Mutating a minibinder at the edge of a DUF4251 domain

The starting design was an 85-residue minibinder that sat against its target, a DUF4251 domain-containing protein from Lewinellaceae, by way of a strand and a helix. All structures and binding outcomes described here were predicted by computation, and none was measured.

Target sequence: MKFLINFLLIALFPFVIKQGDAGVAEDNKVYCNARYDFCIEYPEKYFSAAVEADNGDGITLPTFDGAGRVAVFGSFNVMNWSLEDIYYFNFEAAVRENPEVKTVESHLDGDQGDVTMQVGNETRFFRIWRLKDTYVTMEIDVDKGREVLLEDLKKSVVFHRNS

Starting binder sequence: MLEVKLSHREPDGGTVVLRLVPLPDQPDPDEIRYTVTITTTDPDGDVDVEEFTLVAPATESNSDVLLRVRRIFREALAEFRAAQA

The two are predicted to dock like this:
Amino acid sequence: MKFLINFLLIALFPFVIKQGDAGVAEDNKVYCNARYDFCIEYPEKYFSAAVEADNGDGITLPTFDGAGRVAVFGSFNVMNWSLEDIYYFNFEAAVRENPEVKTVESHLDGDQGDVTMQVGNETRFFRIWRLKDTYVTMEIDVDKGREVLLEDLKKSVVFHRNS
Amino acid sequence: MLEVKLSHREPDGGTVVLRLVPLPDQPDPDEIRYTVTITTTDPDGDVDVEEFTLVAPATESNSDVLLRVRRIFREALAEFRAAQA
């Protein structure tokens, strides 16, 4: 299957475009998902909206400048796969959907697996955390050439295990 | 052309890293030649490097080359794990 773990999260939902005030004091916001037992903490100043998925699996955070977006969503680990198995499955799915990929960097270490791809006019990133009976995927897409934004988003969106 | 870096860190600190980089000169327009470098570091810090050329038809998609490279990486990782047992 394609890179569809978040297909509903990225398809055709309306963005409410908002102009953020650069001088506004920024508190982090929290999104918690009880179904998959996780929370994320993210800086309000980076994002124009916080759009919860219709299926209840996660949240999408488009940046104010339109150059990036973050999606975080959970899945059930019904096959009881290791992080390595989940990572390879999602990596292969992403690769099969993107025959034009130009660069790939990936890293698997302990509790997380990361993949970064340069595809067309975007840099696409995903990170996977394995929990007990679920796993959580964070996807970040940025316009080509916006790797600084990508790194800022990786550092700024903080994942919390609730158990 | 495609560039790849795949890395894996074992719980004991050992690592396997694969890099795929196109050769600077491509002598045959019907093919793309890549250097593949596989670097393993055991938990004690001892390093082994294996290097070879991978050849792909110029018409092969980058994603198909990448999937071949992933298979090579998984085999290298399995060999590394077997040697550490």

The binder's first strand paired with the target from Lys102 to Leu108 through backbone hydrogen bonds. Its helix began beside the target's Pro99 and ran along a target helix bearing Glu84, Tyr88, Phe91, Glu92, Val95 and Arg96. Each trial mutated the baseline, the best design up to that point. Mutated residues always belong to the binder, and their contact partners to the target.

The first trial changed Arg9 to Pro and Ser63 to Ala. Arg9 had a backbone hydrogen bond to Leu108 and a salt bridge to Asp109, while Ser63 touched Val95 and Pro99. The variant was a far poorer predicted binder. Ala63 kept the serine's contacts, but Pro9, though resting against His107 and Asp109, lost both bonds. Proline has no amide hydrogen to donate, so interrupted strand pairing was the likelier cause.

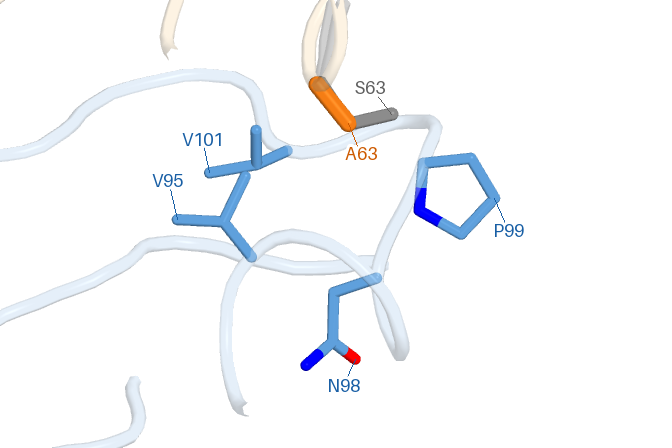
Ser63 to Ala near Val95 and Pro99, with the old side chain gray, the new one orange and target residues blue. Each close-up shows one of several predicted models, with close polar atoms joined by dashes; the discussion ignores those that don't recur across predictions.

The second trial changed Leu67 to Phe and Leu77 to Phe. Leu67 lay against Glu92, Val95 and Arg96, and Leu77 only grazed Glu84 and Tyr88. This design was expected to be a weaker binder. Phe67 kept the same partners and Phe77 leaned on Glu84. The rings may have been too bulky, though the contacts gave no clear explanation.

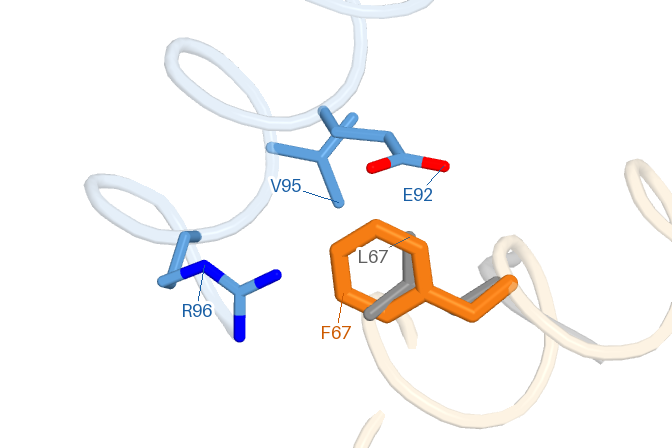
Leu67 to Phe beside Glu92, Val95 and Arg96.

In the third trial, Arg81 to Asn replaced a helix residue that formed a salt bridge with Glu84. The result was a poorer predicted binder. Asn81 made no lasting contact, and the binder's Leu67 lost touch with Arg96. A short, neutral amide presumably could not stand in for arginine's reach and charge.

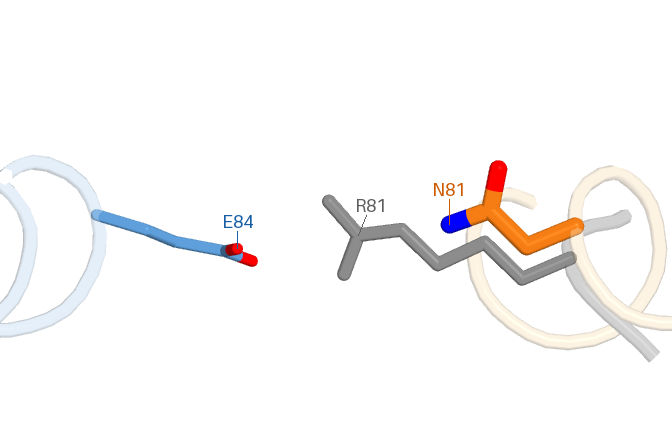
Arg81 to Asn near Glu84.

The fourth trial combined Val4 to Ala, at a strand position that brushed Val104, with Val21 to Glu, on the second strand and without a steady target contact. The pair gave a better predicted binder and was carried forward as the baseline. Ala4 still only brushed Val104, and Glu21 found no partner. The binder's Leu2 and Arg74 lost their packing on Lys102 and Tyr88, respectively. These contacts did not explain the gain, and neither mutation could be credited alone.

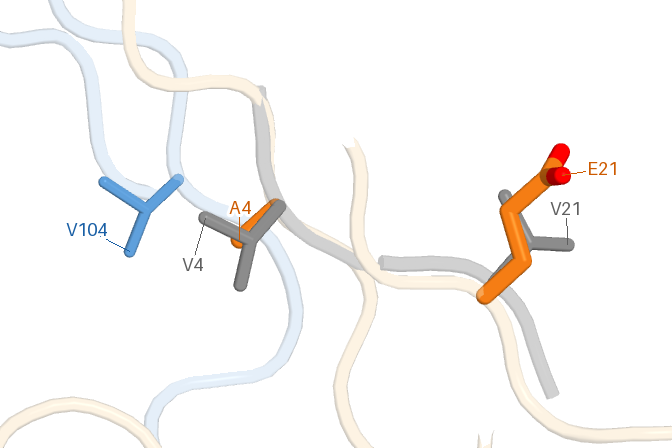
Val4 to Ala and Val21 to Glu, with the target's Val104.

The fifth trial changed Leu2, which rested on Val101, to Met, and Arg9, bonded to Leu108 and Asp109, to Asn. Predicted binding was about the same, so the baseline stood. Met2 moved to Lys102, and the binder's His8 gained a hydrogen bond to Tyr88. Asn9 traded the Asp109 salt bridge for a hydrogen bond and, unlike proline, kept the backbone bond to Leu108. The backbone thus seemed to matter more here than the charge.

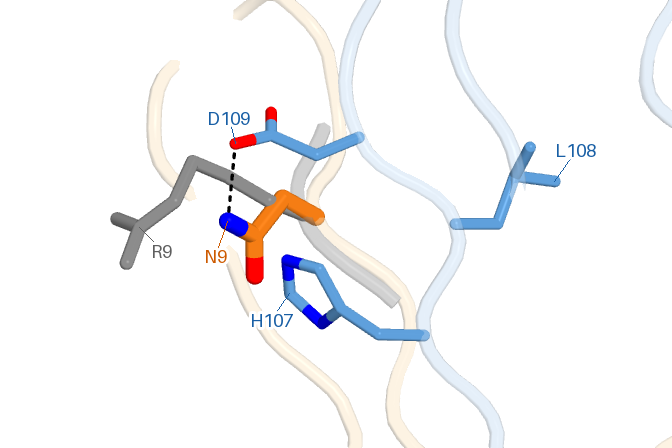
Arg9 to Asn beside His107, Leu108 and Asp109.

The sixth trial was Arg70 to Ile. In the baseline, this helix arginine lay on Tyr88 and Phe91 and formed a salt bridge with Glu92. The variant was expected to be a stronger binder and became the new baseline. Ile70 packed against the same residues. The binder's Phe73 and Arg74 settled onto Tyr88, and Arg74 took over the Glu92 salt bridge, although His8, Arg9 and Leu66 each lost some packing. A compact hydrophobic side chain probably suited the aromatic patch better, while Arg74 supplied the charge.

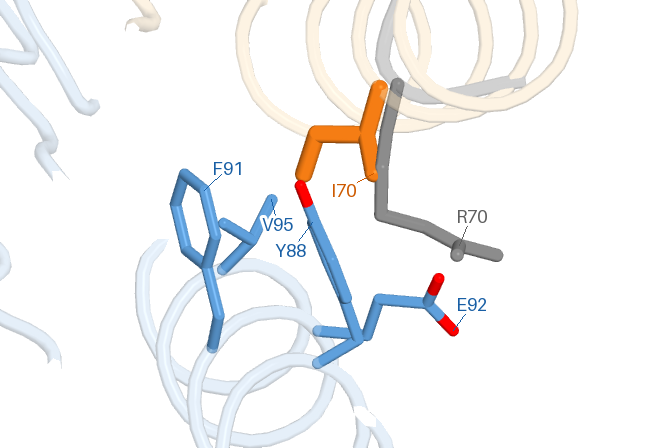
Arg70 to Ile among Tyr88, Phe91, Glu92 and Val95.

The seventh trial changed Lys5 to Glu and Arg74 to Lys. The backbone of Lys5 paired with Val104 and Ser106, and Arg74 engaged Tyr88 and Glu92. A much weaker binder was predicted. The strand slipped out of register, with Glu5 taking Lys102 and Val104 from the binder's Glu3. Lys74 stayed on Tyr88 but lost the salt bridge. Either the slip or the missing bridge could have done the harm.

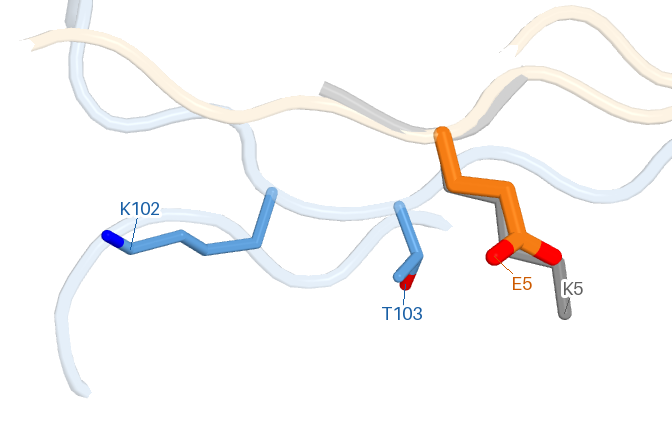
Lys5 to Glu near Lys102 and Thr103, with the old binder laid onto the new pose.

In the eighth trial, Leu67 to Ala trimmed the side chain lying against Glu92, Val95 and Arg96. The design was expected to bind about as well as the baseline, which was retained. Ala67 only just reached Val95, suggesting that the leucine's packing had contributed little.

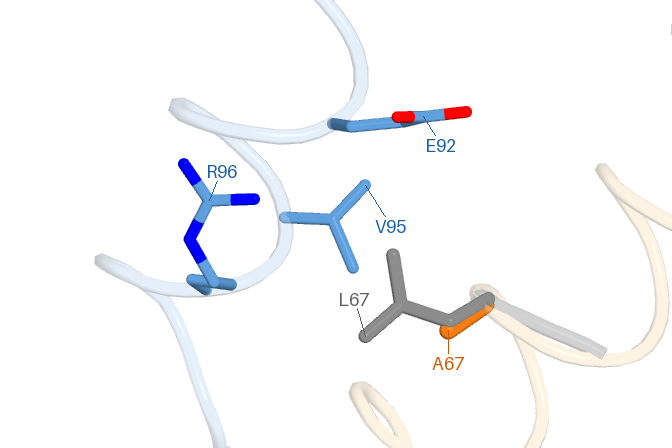
Leu67 to Ala beside Glu92, Val95 and Arg96.

The ninth trial, Lys5 to Asp, returned to the position paired with Val104 and Ser106. Predicted binding barely changed. Asp5 held the original register despite lying close to the like-charged Glu105. Negative charge here was therefore unlikely to be the whole explanation for the seventh trial.

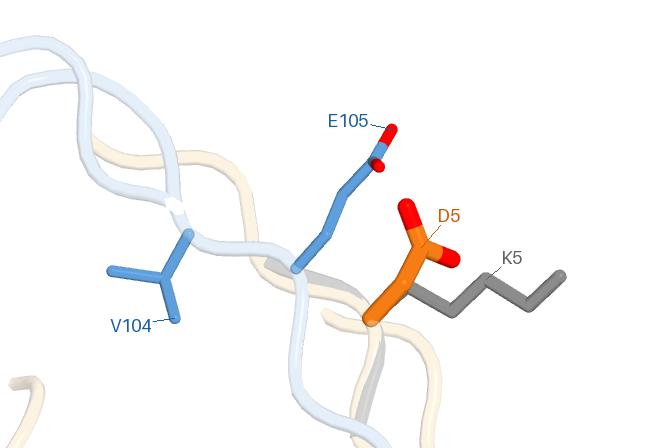
Lys5 to Asp beside Val104 and Glu105.

The tenth trial changed Met1 to Trp and Asn62 to Ile. Met1 scarcely touched Lys102, whereas Asn62 had a backbone hydrogen bond to Pro99, packed against Val101 and bonded to its backbone. This was a far poorer predicted binder, and it could not be placed on the target with confidence. Isoleucine's side chain cannot hydrogen bond, so a lost anchor on the target loop was plausible, but the tryptophan could not be excluded.

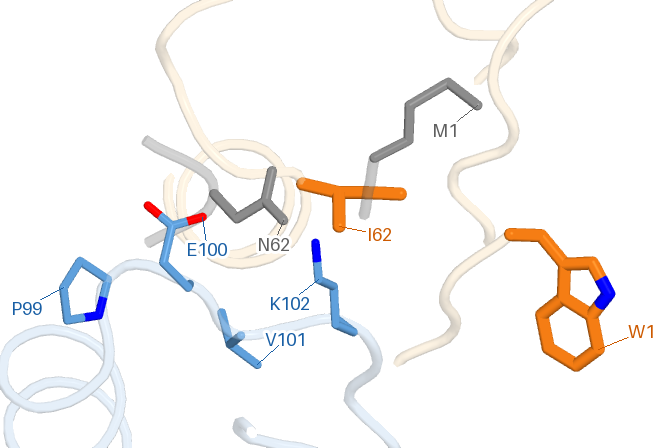
Asn62 to Ile and Met1 to Trp near Pro99, Glu100, Val101 and Lys102, with the variant laid onto the earlier design's pose.

The eleventh trial, Lys5 to Arg, put a larger positive group at the position paired with Val104 and Ser106. The variant was a comparable predicted binder. Arg5 kept the backbone bonds and formed no salt bridge with nearby Glu105, so it apparently added nothing.

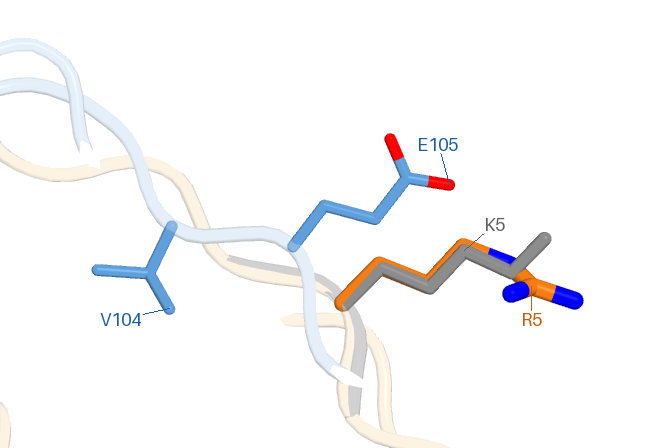
Lys5 to Arg beside Val104 and Glu105.

In the twelfth trial, Lys5 to Gln removed the charge from the same backbone-paired position. Expected binding stayed level with the baseline. Gln5 also paired with Val104 and Ser106, consistent with a site that worked mainly through its backbone.

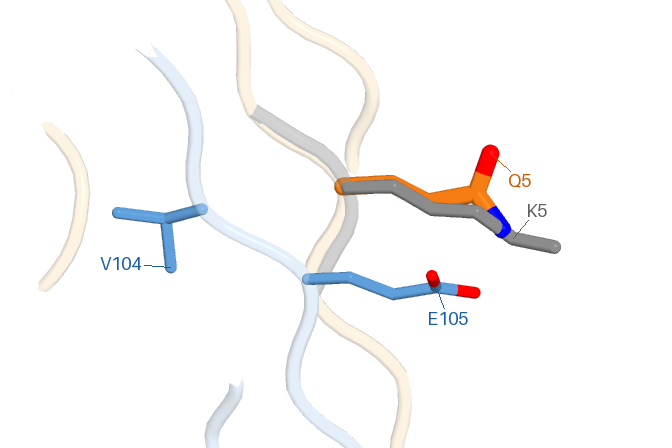
Lys5 to Gln beside Val104 and Glu105.

The thirteenth trial changed Leu2 to Met and Ile70 to Glu. Leu2 touched Val101, and Ile70 lay on Tyr88, Phe91 and Glu92. The variant was expected to be a weaker binder. Met2 again shifted to Lys102, and Glu70 kept the isoleucine's partners but brought a negative charge close to Glu92. Since Met2 had been tolerated in the fifth trial, repulsion and a carboxylate on the aromatic patch seemed the likelier causes.

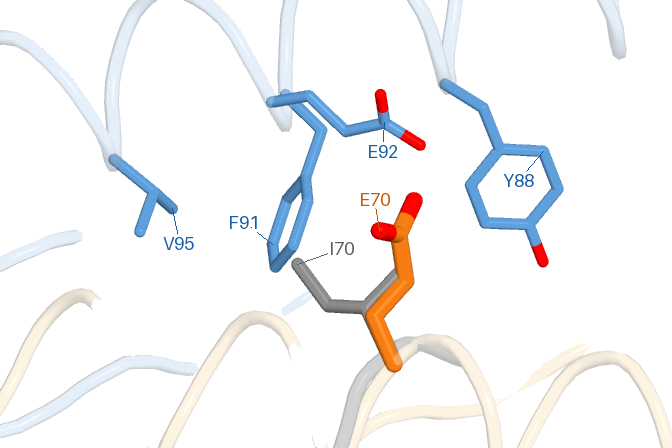
Ile70 to Glu among Tyr88, Phe91, Glu92 and Val95.

The fourteenth trial was Glu3 to Ala, at a strand position whose backbone bonded to Lys102 and Val104. It was neither a better nor a poorer predicted binder to any clear degree. Ala3 preserved the pairing, which suggested that the glutamate side chain was dispensable.

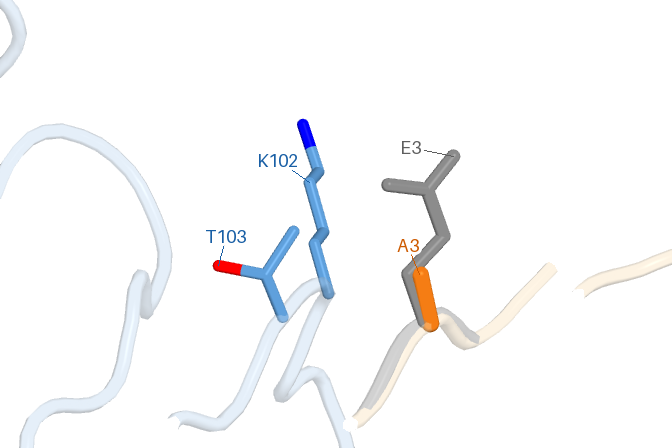
Glu3 to Ala beside Lys102 and Thr103.

In the fifteenth trial, Glu3 to Arg reversed the charge of this partner of Lys102 and Val104. Predicted binding was essentially unchanged. Arg3 made the same backbone bonds, so charge appeared to matter little even beside a target lysine.

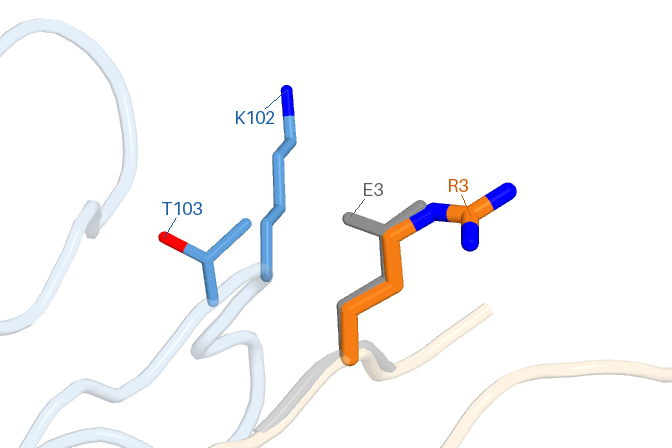
Glu3 to Arg beside Lys102 and Thr103.

The sixteenth trial, Leu23 to Glu, altered a loop residue with no persistent target contact. The design was expected to bind much as the baseline did. Glu23 also stayed clear of the target, which probably explained the indifference.

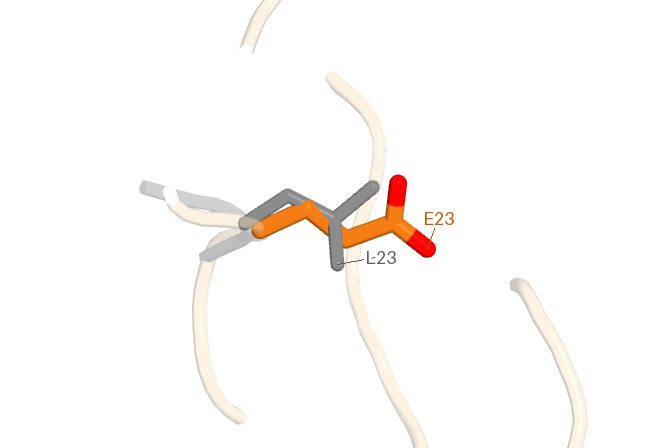
Leu23 to Glu, with no target residue close enough to be drawn.

The seventeenth trial changed Ile70 to Phe and Arg74 to Pro. Both residues rested on Tyr88 and contacted Glu92, and Ile70 also met Phe91. A poorer predicted binder resulted. Phe70 kept Phe91 and Glu92 but exchanged Tyr88 for Val95, while Pro74 lost steady contact altogether. Proline removed the salt bridge and may have distorted the helix, so the phenylalanine could not be judged separately.

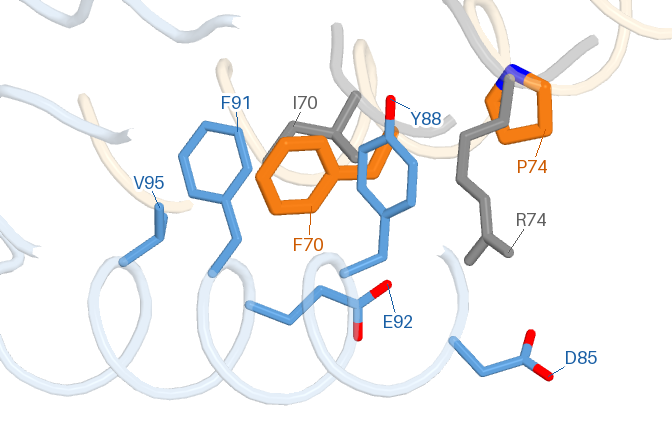
Ile70 to Phe and Arg74 to Pro along Asp85, Tyr88, Phe91, Glu92 and Val95.

The eighteenth trial changed Asn62, bonded to Pro99 and Val101, to Asp, and Leu67, lying on Glu92, Val95 and Arg96, to Val. The design was expected to be a weaker binder. Asp62 gained a salt bridge to Lys102 but gave up the asparagine's hydrogen bonds, and Val67 lost Glu92. The binder's Ser63 also lost its bond to Pro99, and Arg74 its salt bridge. Because alanine had been tolerated at position 67, the disturbed loop anchor was the more probable cause.

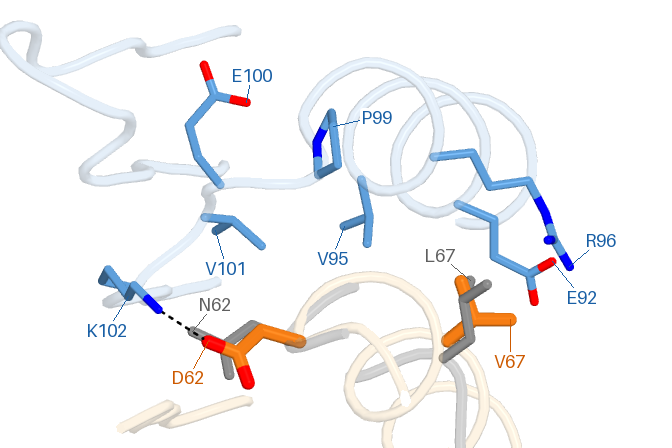
Asn62 to Asp and Leu67 to Val near Glu92, Val95, Arg96 and the stretch from Pro99 to Lys102.

The best design overall came from the sixth trial and carried Val4 to Ala, Val21 to Glu and Arg70 to Ile. It was a far better predicted binder than the starting design, and its interface was modelled with confidence.

Final binder sequence: MLEAKLSHREPDGGTVVLRLEPLPDQPDPDEIRYTVTITTTDPDGDVDVEEFTLVAPATESNSDVLLRVIRIFREALAEFRAAQA

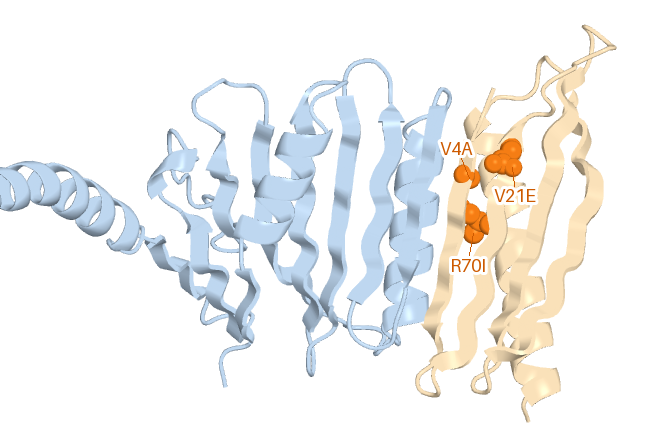
The whole final complex, with the target pale blue, the binder pale orange and side chains that differ from the start as orange spheres.

Taken together, the predictions favored a binder strand paired in register with the target from Lys102 to Leu108, through binder positions 3, 5, 7 and 9. Side chains at 3 and 5 could vary widely on their own, and position 9 accepted asparagine. On the binder helix, they favored Asn62 and its neighbor at 63 bonded to the target's Pro99 to Val101 loop, a compact hydrophobic residue such as isoleucine at 70 against Tyr88 and Phe91, and arginines at 74 and 81 reaching Glu92 and Glu84. Position 67 needed little bulk. The predictions argued against shortening and neutralizing Arg81 and, less certainly because these mutations came in pairs, against proline in the paired strand or helix, an acid at 70, added aromatic bulk at 67 and 77, and replacing Asn62 or Arg74.